The binder covered a patch of β-strand and an adjoining loop on the major strawberry allergen Fra a 1-B-like protein from Lycium. The structures and binding effects described here were all computed, and none was measured.

Target sequence: MRGMKGEIVLNIPAEKAWEMYRDNDKISRVNPQMLSKAEYIQGEGEPGTLRRLQLGPALSSYVKQSVEKIEKVEEGRSVTYQVTDGDLRKMYNPYRVTFSFIPVRGSNKQCVAEWKAEYEPITPTIPAPEQARDAALSFLKLFEKTEIHAL

Starting binder: MVKEKAKELFELIEQGEDNEEEVKDFVRDILEEDPTFLHPEDQRYFRAYLNTSPPNSEPIYSILKELLS

In silico complex, binder last:
């Protein structure tokens, strides 16, 4: 089992980033060029829930869609899921991701968003998922935009 | 010593003459030399700082001020 991590600072509180990540309507409005739709096709967000993501034109040459099975929820903190279908499943099996939103010590205005992957490439020539990491972090950074975060 | 690098970074930010890449070079050097110089949550912030553009150096300054005092 191989691992990869990425971290980025968001200029919003961890609670707001968490609420946005967990709300399929909100994340579908963040940047339709990257993510056009997120929806639960089974369940309501608890472990065992299936979520389908349809990626937008900015990412569709890499990944057009993904189905995620939620494995663990640490309320207000992190979600772990395994990709069970879609284009990433053709490159990696397993492919398990944990997203975390971690408060910054001494600050109520920022958090660290963390992407962590556990994965195995289906063939030895498939590179580590740096492209997926970079796309995920770039998307999460957009959570800090005020027009989509009505406070 | 990592403490000397931390002191240089602190002074750089304090004088307002820092730039993004110069701060990131110091952050990277500190993490490579001895990450345990930092509390675990501060280590995470330093790592996140490297991936952030434009970054905010105020938390770096505050962290270093506490550790160097």
């Amino acid at each position: 089992m191989r691992g990869m991590k990425g971290e980025i600072v968001l200029n919003i509180p961890a609670e707001k980033a968490w609420e946005m990540y967990r709300d399929n309507d909100k994340i579908s409005r963040v940047n339709p060029q990257m993510l056009s739709k997120a929806e639960y096709i089974q369940g309501e967000g608890e472990p065992g829930t299936l979520r389908r993501l349809q990626l937008g034109p900015a990412l569709s040459s890499y990944v057009k869609q993904s189905v995620e099975k939620i494995e663990k929820v640490e309320e207000g903190r992190s979600v772990t899921y395994q990709v069970t279908d879609g284009d990433l499943r053709k490159m990696y099996n397993p492919y398990r991701v944990t997203f975390s939103f971690i408060p910054v010590r001494g600050s109520n205005k920022q958090c660290v968003a963390e992407w962590k992957a556990e994965y195995e490439p289906i063939t030895p020539t498939i590179p580590a998922p740096e492209q997926a990491r970079d796309a995920a972090l770039s998307f999460l950074k957009l959570f800090e935009k005020t027009e989509i975060h009505a406070l | 010593m990592v403490k000397e690098k931390a002191k240089e970074l602190f002074e750089l930010i304090e004088q307002g003459e820092d730039n993004e890449e110069e701060v990131k070079d110091f952050v990277r050097d500190i993490l490579e030399e001895d990450p345990t110089f930092l509390h675990p949550e501060d280590q995470r912030y330093f790592r996140a700082y490297l991936n952030t553009s434009p970054p905010n150096s105020e938390p770096i300054y505050s962290i270093l001020k506490e550790l160097l005092s």

The target's strands presented the hydrophobic I8, V9, I102 and V112 alongside the charged K5 and E7, while the loop carried V104 and R105. The binder laid helix 3 across this surface, with R44, Y45 and A48 against the hydrophobic residues and R47 paired with target E7. Binder N51 and T52 hydrogen-bonded to the strand backbone, and binder E41, D42 and E66 formed salt bridges with target R105.

## Mutant 1

For the A48->V + T52->S mutant, the predicted strength of binding shrank. Binder A48 had nestled against target E7, I8 and V112, while T52, just past helix 3, had lain against target V9 and hydrogen-bonded to its backbone. The mutant could not be placed reliably on the target. Valine may have crowded a tight spot, or serine may have missed threonine's methyl group. The starting sequence remained the working design.

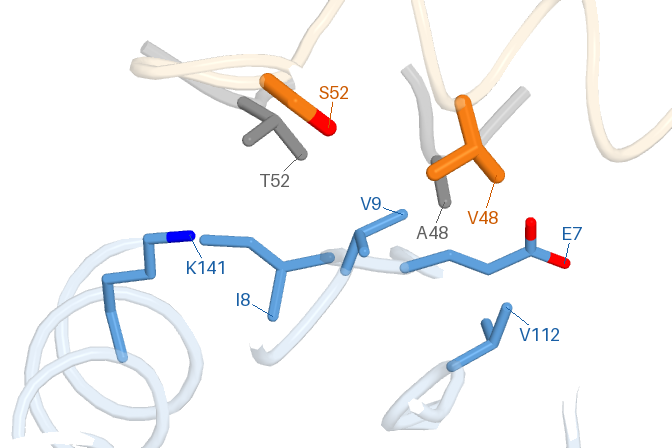
A48->V + T52->S near target E7, I8, V9 and V112, with old side chains in gray, new ones in orange and target residues in blue. Here and below, any dashes link polar atoms that lie close in one sampled model; some don't hold up in repeat predictions, and the text doesn't count them.

## Mutant 2

Predicted affinity for R44->Y went down. In helix 3, arginine had rested on target I102 and V112, despite lying near the like charge of target R77. Tyrosine removed that charge, yet no dependable binding position emerged. A rigid ring probably fitted this surface less well than arginine's long, flexible stem.

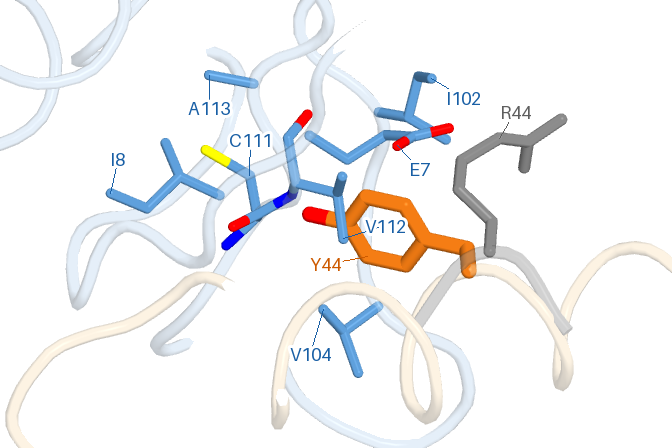
R44->Y overlaid on the earlier pose, near target E7, I102, V104 and V112.

## Mutant 3

The model suggested that A48->M + T52->V left affinity lower than before. Methionine added bulk where alanine had met target E7, I8 and V112, and valine kept threonine's shape but lacked a hydroxyl for hydrogen bonding at target V9. Either could have been responsible, and the mutant's placement was too uncertain to reveal new contacts.

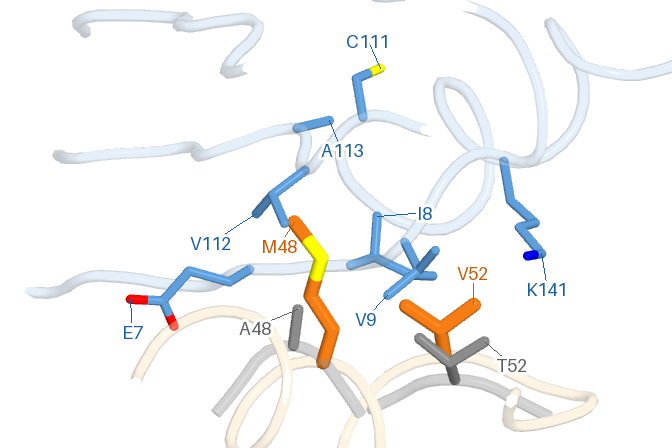
A48->M + T52->V overlaid on the earlier pose, near target E7, I8, V9 and V112.

## Mutant 4

With A6->L + E41->M + T52->S, the computed strength of binding fell. Binder A6, in helix 1, had made no lasting contact with the target. Methionine could not reproduce the salt bridge from binder E41 to target R105, and serine offered less surface to target V9. The complex was poorly defined, and the cost could not be assigned to any one mutation.

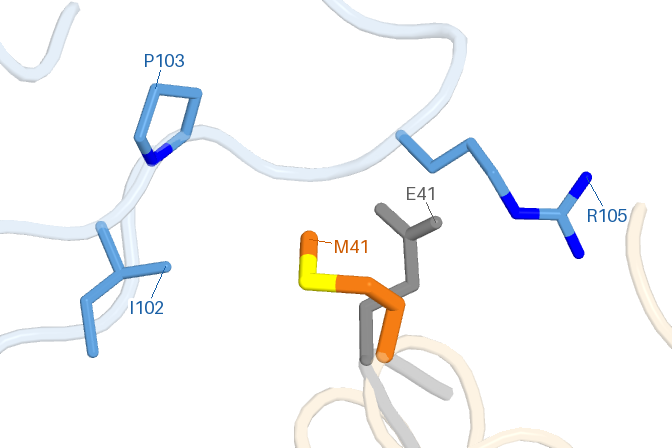
E41->M overlaid on the earlier pose, near target I102, P103 and R105.

## Mutant 5

Predicted affinity for D42->Y + A48->E dropped, and the model found no convincing way to dock the binder. Tyrosine removed an acid in helix 3 that had paired with target R105. Glutamate put a larger, charged group where alanine had met target I8, V112 and the acidic E7, plausibly adding both crowding and repulsion.

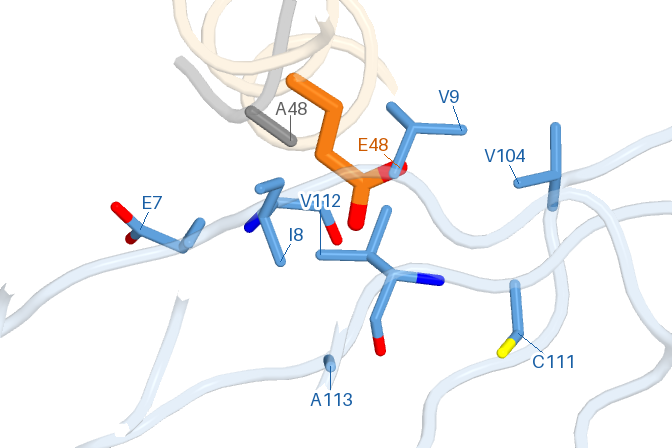
D42->Y + A48->E overlaid on the earlier pose, near target E7, I8, V9 and V112.

## Mutant 6

The model suggested that R44->E reduced affinity, again leaving the binding position unresolved. Reversing the charge might have eased repulsion from target R77, but glutamate offered less hydrocarbon to I102 and V112 and would have sat near the target's acidic E7 and E114. Together with the tyrosine result, this suggested that arginine suited the site better than its positive neighbor implied.

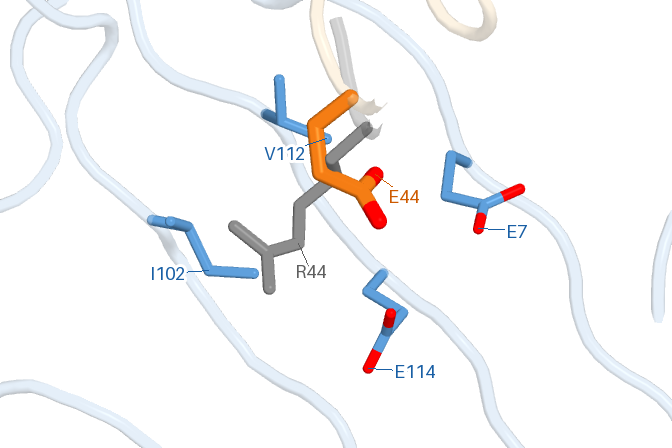
R44->E overlaid on the earlier pose, near target E7, I102, V112 and E114.

## Mutant 7

For D42->Q, the predicted strength of binding declined, and no well-defined complex formed in the model. Glutamine is polar but neutral and slightly longer, so it could not replace aspartate's salt bridge to target R105. As a single mutation, this was direct evidence that binder D42 mattered, most likely through its charge.

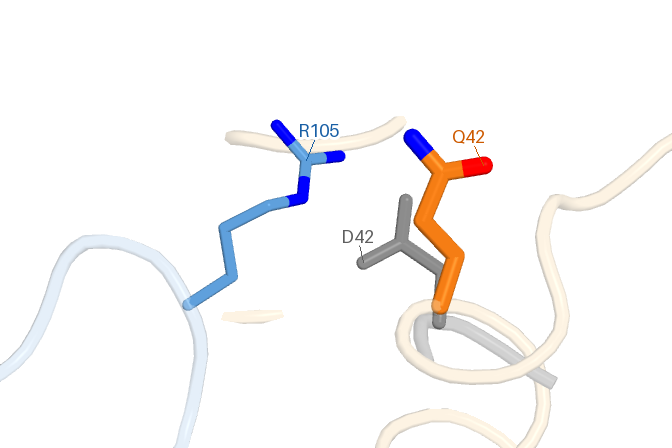
D42->Q overlaid on the earlier pose, beside target R105.

## Mutant 8

Predicted affinity for A48->V + E58->S went down, with no trustworthy placement on the target. Binder E58, in helix 4, had made no regular contact, so suspicion fell on the branched valine facing target E7, I8 and V112. Position 48 was never changed alone, but valine, methionine and glutamate had all accompanied losses, consistent with a space sized for alanine.

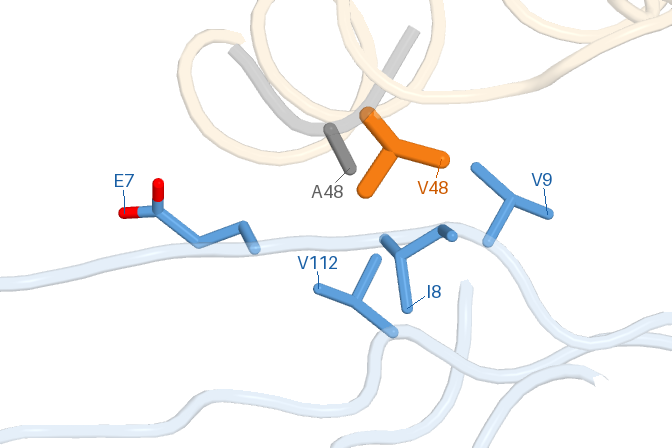
A48->V overlaid on the earlier pose, near target E7, I8, V9 and V112.

## Mutant 9

The model suggested that Y61->K + L67->A left affinity higher than before. Both positions lay in helix 4, and neither engaged the target consistently before or after, so the contacts did not explain the gain. An effect on the binder's own fold or surface was possible. Both mutations were carried into the working design.

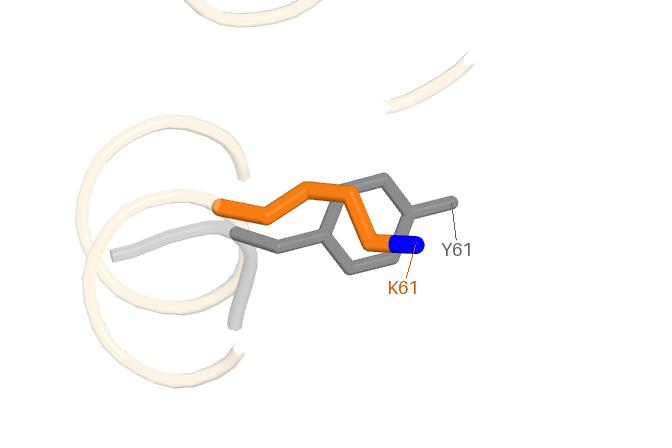
Y61->K, with no target residue close enough to be drawn.

## Mutant 10

For S57->L, the predicted strength of binding stayed about the same. Neither serine nor leucine at this helix 4 position held any contact with the target, so the added hydrophobic surface apparently found no partner. The working design kept its serine.

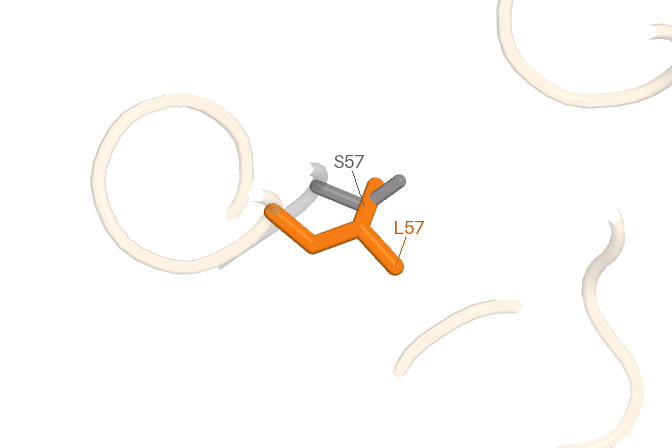
S57->L, with no target residue near enough to show.

## Mutant 11

Predicted affinity for P59->H went up sharply. Proline, in helix 4, had only grazed target Q110. Histidine lay against target V104 and G106 and hydrogen-bonded to the backbone of R105, combining a broad ring with a donor that proline lacks.

The effect extended beyond the mutated residue: binder H39 now met target R105, and binder Y45 gained both close contact and a hydrogen bond with target Q110. The binder seemed to have settled more fully around the target's loop, and H59 joined the working design.

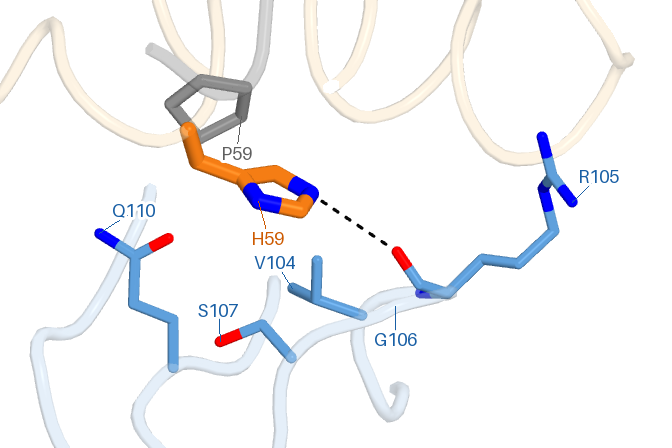
P59->H beside the target loop containing V104, R105, G106 and Q110.

## Mutant 12

The model suggested that N51->H + H59->T + E66->P left affinity far lower than before. At the end of helix 3, H51 lost asparagine's hydrogen bond to the backbone of target E7 and only brushed E7 and I8. T59 hydrogen-bonded to target Q110 but gave up the contacts with V104, R105 and G106. P66 lost the salt bridge to target R105 and may also have distorted helix 4. Each mutation offered a plausible share of the loss.

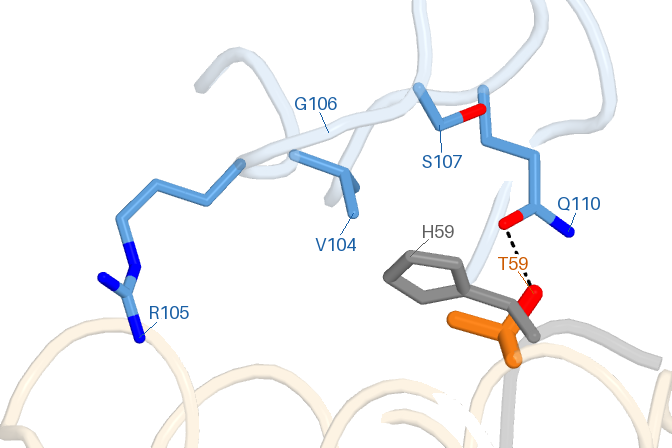
H59->T near target V104, R105, G106 and Q110.

## Mutant 13

With F10->K + H59->K, the computed strength of binding persisted at about the same level. Binder position 10, in helix 1, stayed clear of the target. K59 lost histidine's contact with target G106 but still reached V104 and the backbone of R105, while binder N51 picked up target L137. A ring therefore seemed dispensable at 59, provided the side chain had enough reach and a hydrogen-bond donor. Neither mutation was kept.

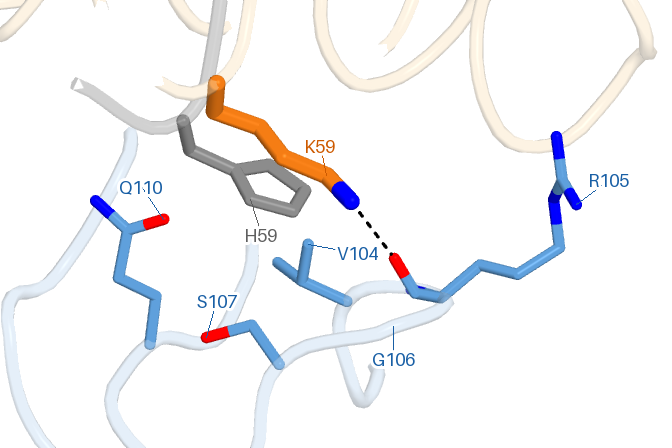
H59->K near target V104, R105, G106 and Q110.

## Mutant 14

Predicted affinity for E41->M + R44->K + E66->L decreased. K44 preserved arginine's contacts with target I102 and V112 and added salt bridges to E7 and E114, although it approached the positive K5. Binder E41 had by now been resting against target R105 without a salt bridge, and M41 made only glancing contact there. L66 likewise skimmed R105, where glutamate had formed a salt bridge. A looser hold on that arginine probably outweighed anything the lysine offered.

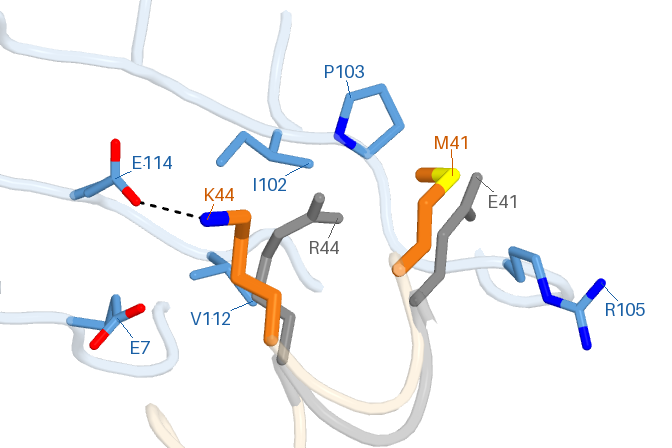
R44->K + E41->M near target E7, I102, R105, V112 and E114.

## Mutant 15

The model suggested that D42->W + R44->Q + E66->R lowered affinity greatly, and it could not settle on a bound arrangement. The acids that had paired with target R105 were replaced by a bulky ring and a like charge, while glutamine shortened the side chain over target I102 and V112. Turning attraction to R105 into repulsion was a likely contributor, though it was not isolated.

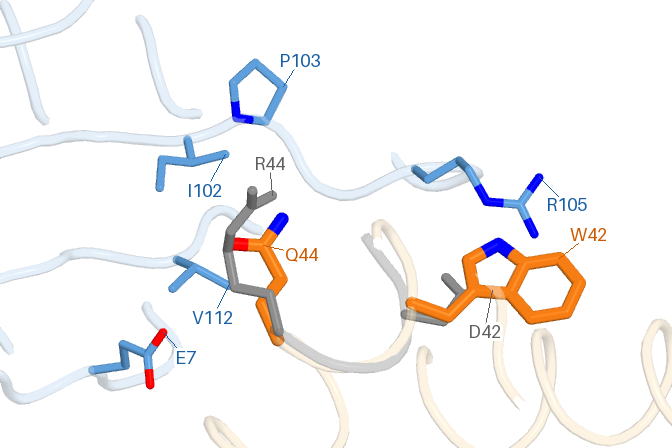
R44->Q + D42->W overlaid on the earlier pose, near target E7, I102, R105 and V112.

## Mutant 16

For E41->Q + R47->M + H59->K, the predicted strength of binding shrank. Q41 still leaned on target R105, and K59 again held target V104 and the R105 backbone, as it had in mutant 13 without evident cost. The clearest change was at binder position 47 in helix 3, where methionine lost the salt bridge to target E7 and hardly reached that residue. This pairing was probably worth more than relief from the like charge of target K5.

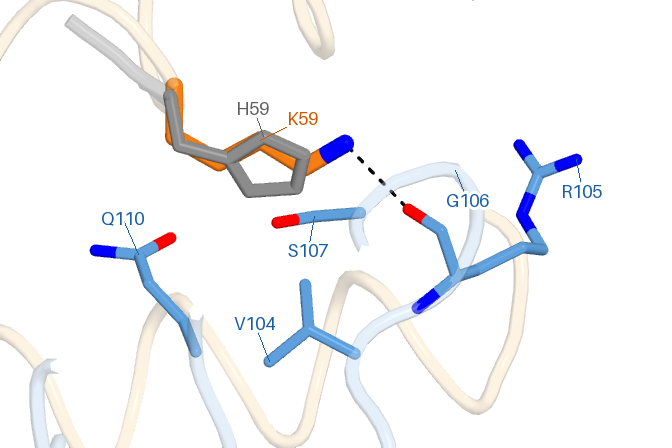
H59->K alongside target V104, R105, G106 and Q110.

## Mutant 17

Predicted affinity for Q15->K + E41->D + P54->G rose. D41 stayed against target R105, keeping glutamate's charge on a shorter side chain. Binder positions 15, in helix 1, and 54, in the loop before helix 4, made no sustained target contact in either form. Glycine may have let that loop relax, but the contacts gave no clear explanation. All three mutations entered the working design.

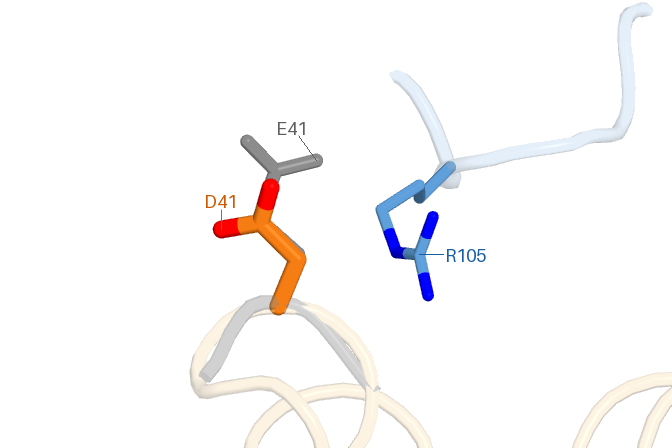
E41->D beside target R105.

## Mutant 18

The model suggested that Q43->K + T52->S + I63->E left affinity much lower than before. S52 kept the hydrogen bond to the backbone of target V9 but lost threonine's packing against that residue, and binder H59 slipped away from target G106. Binder positions 43 and 63 remained out of contact. These modest changes hardly accounted for so large a drop, and replacing isoleucine with a charge may have disturbed how helix 4 sat within the binder.

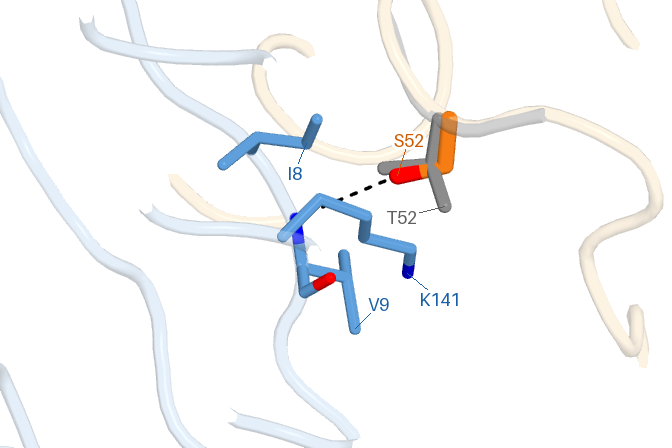
T52->S near target I8, V9 and K141.

## What the target wants from a binder

The best design overall was mutant 17, which carried Q15->K + E41->D + P54->G + P59->H + Y61->K + L67->A. It was predicted to bind far better than the starting design, with a confidently modelled interface.

Final binder: MVKEKAKELFELIEKGEDNEEEVKDFVRDILEEDPTFLHPDDQRYFRAYLNTSGPNSEHIKSILKEALS

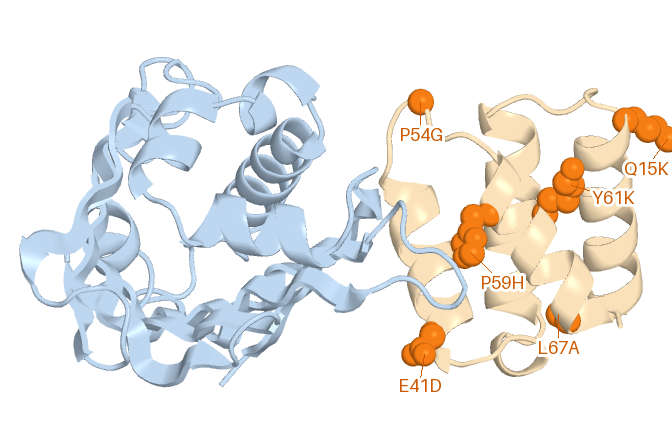
The final complex, with the target in pale blue, the binder in pale orange and the side chains that differ from the start as orange spheres.

Along the target's strands, the predictions favored a close-fitting helix 3. That meant a small alanine at binder position 48, a long basic side chain at 44 over target I102 and V112, and R47 paired with target E7. Binder N51 and T52 supplied hydrogen bonds to the strand backbone, with threonine also covering target V9. Binder Y45 spanned target V9, V104 and Q110, although it was never varied.

At the target's loop, the predictions favored surrounding R105 with acids: D42 and E66 for salt bridges, with D41 alongside. The clearest gain from a single mutation came at binder position 59, where a side chain able to reach target V104 and hydrogen-bond to the R105 backbone was preferred. Histidine did this, and lysine appeared about as suitable.

The predictions argued against added bulk at binder position 48, tyrosine or glutamate at 44, and removing the charges that paired with target R105 or E7. Trimming T52 or putting a charge at 63 also looked risky, although those inferences, like many here, rested on mutations made in combination.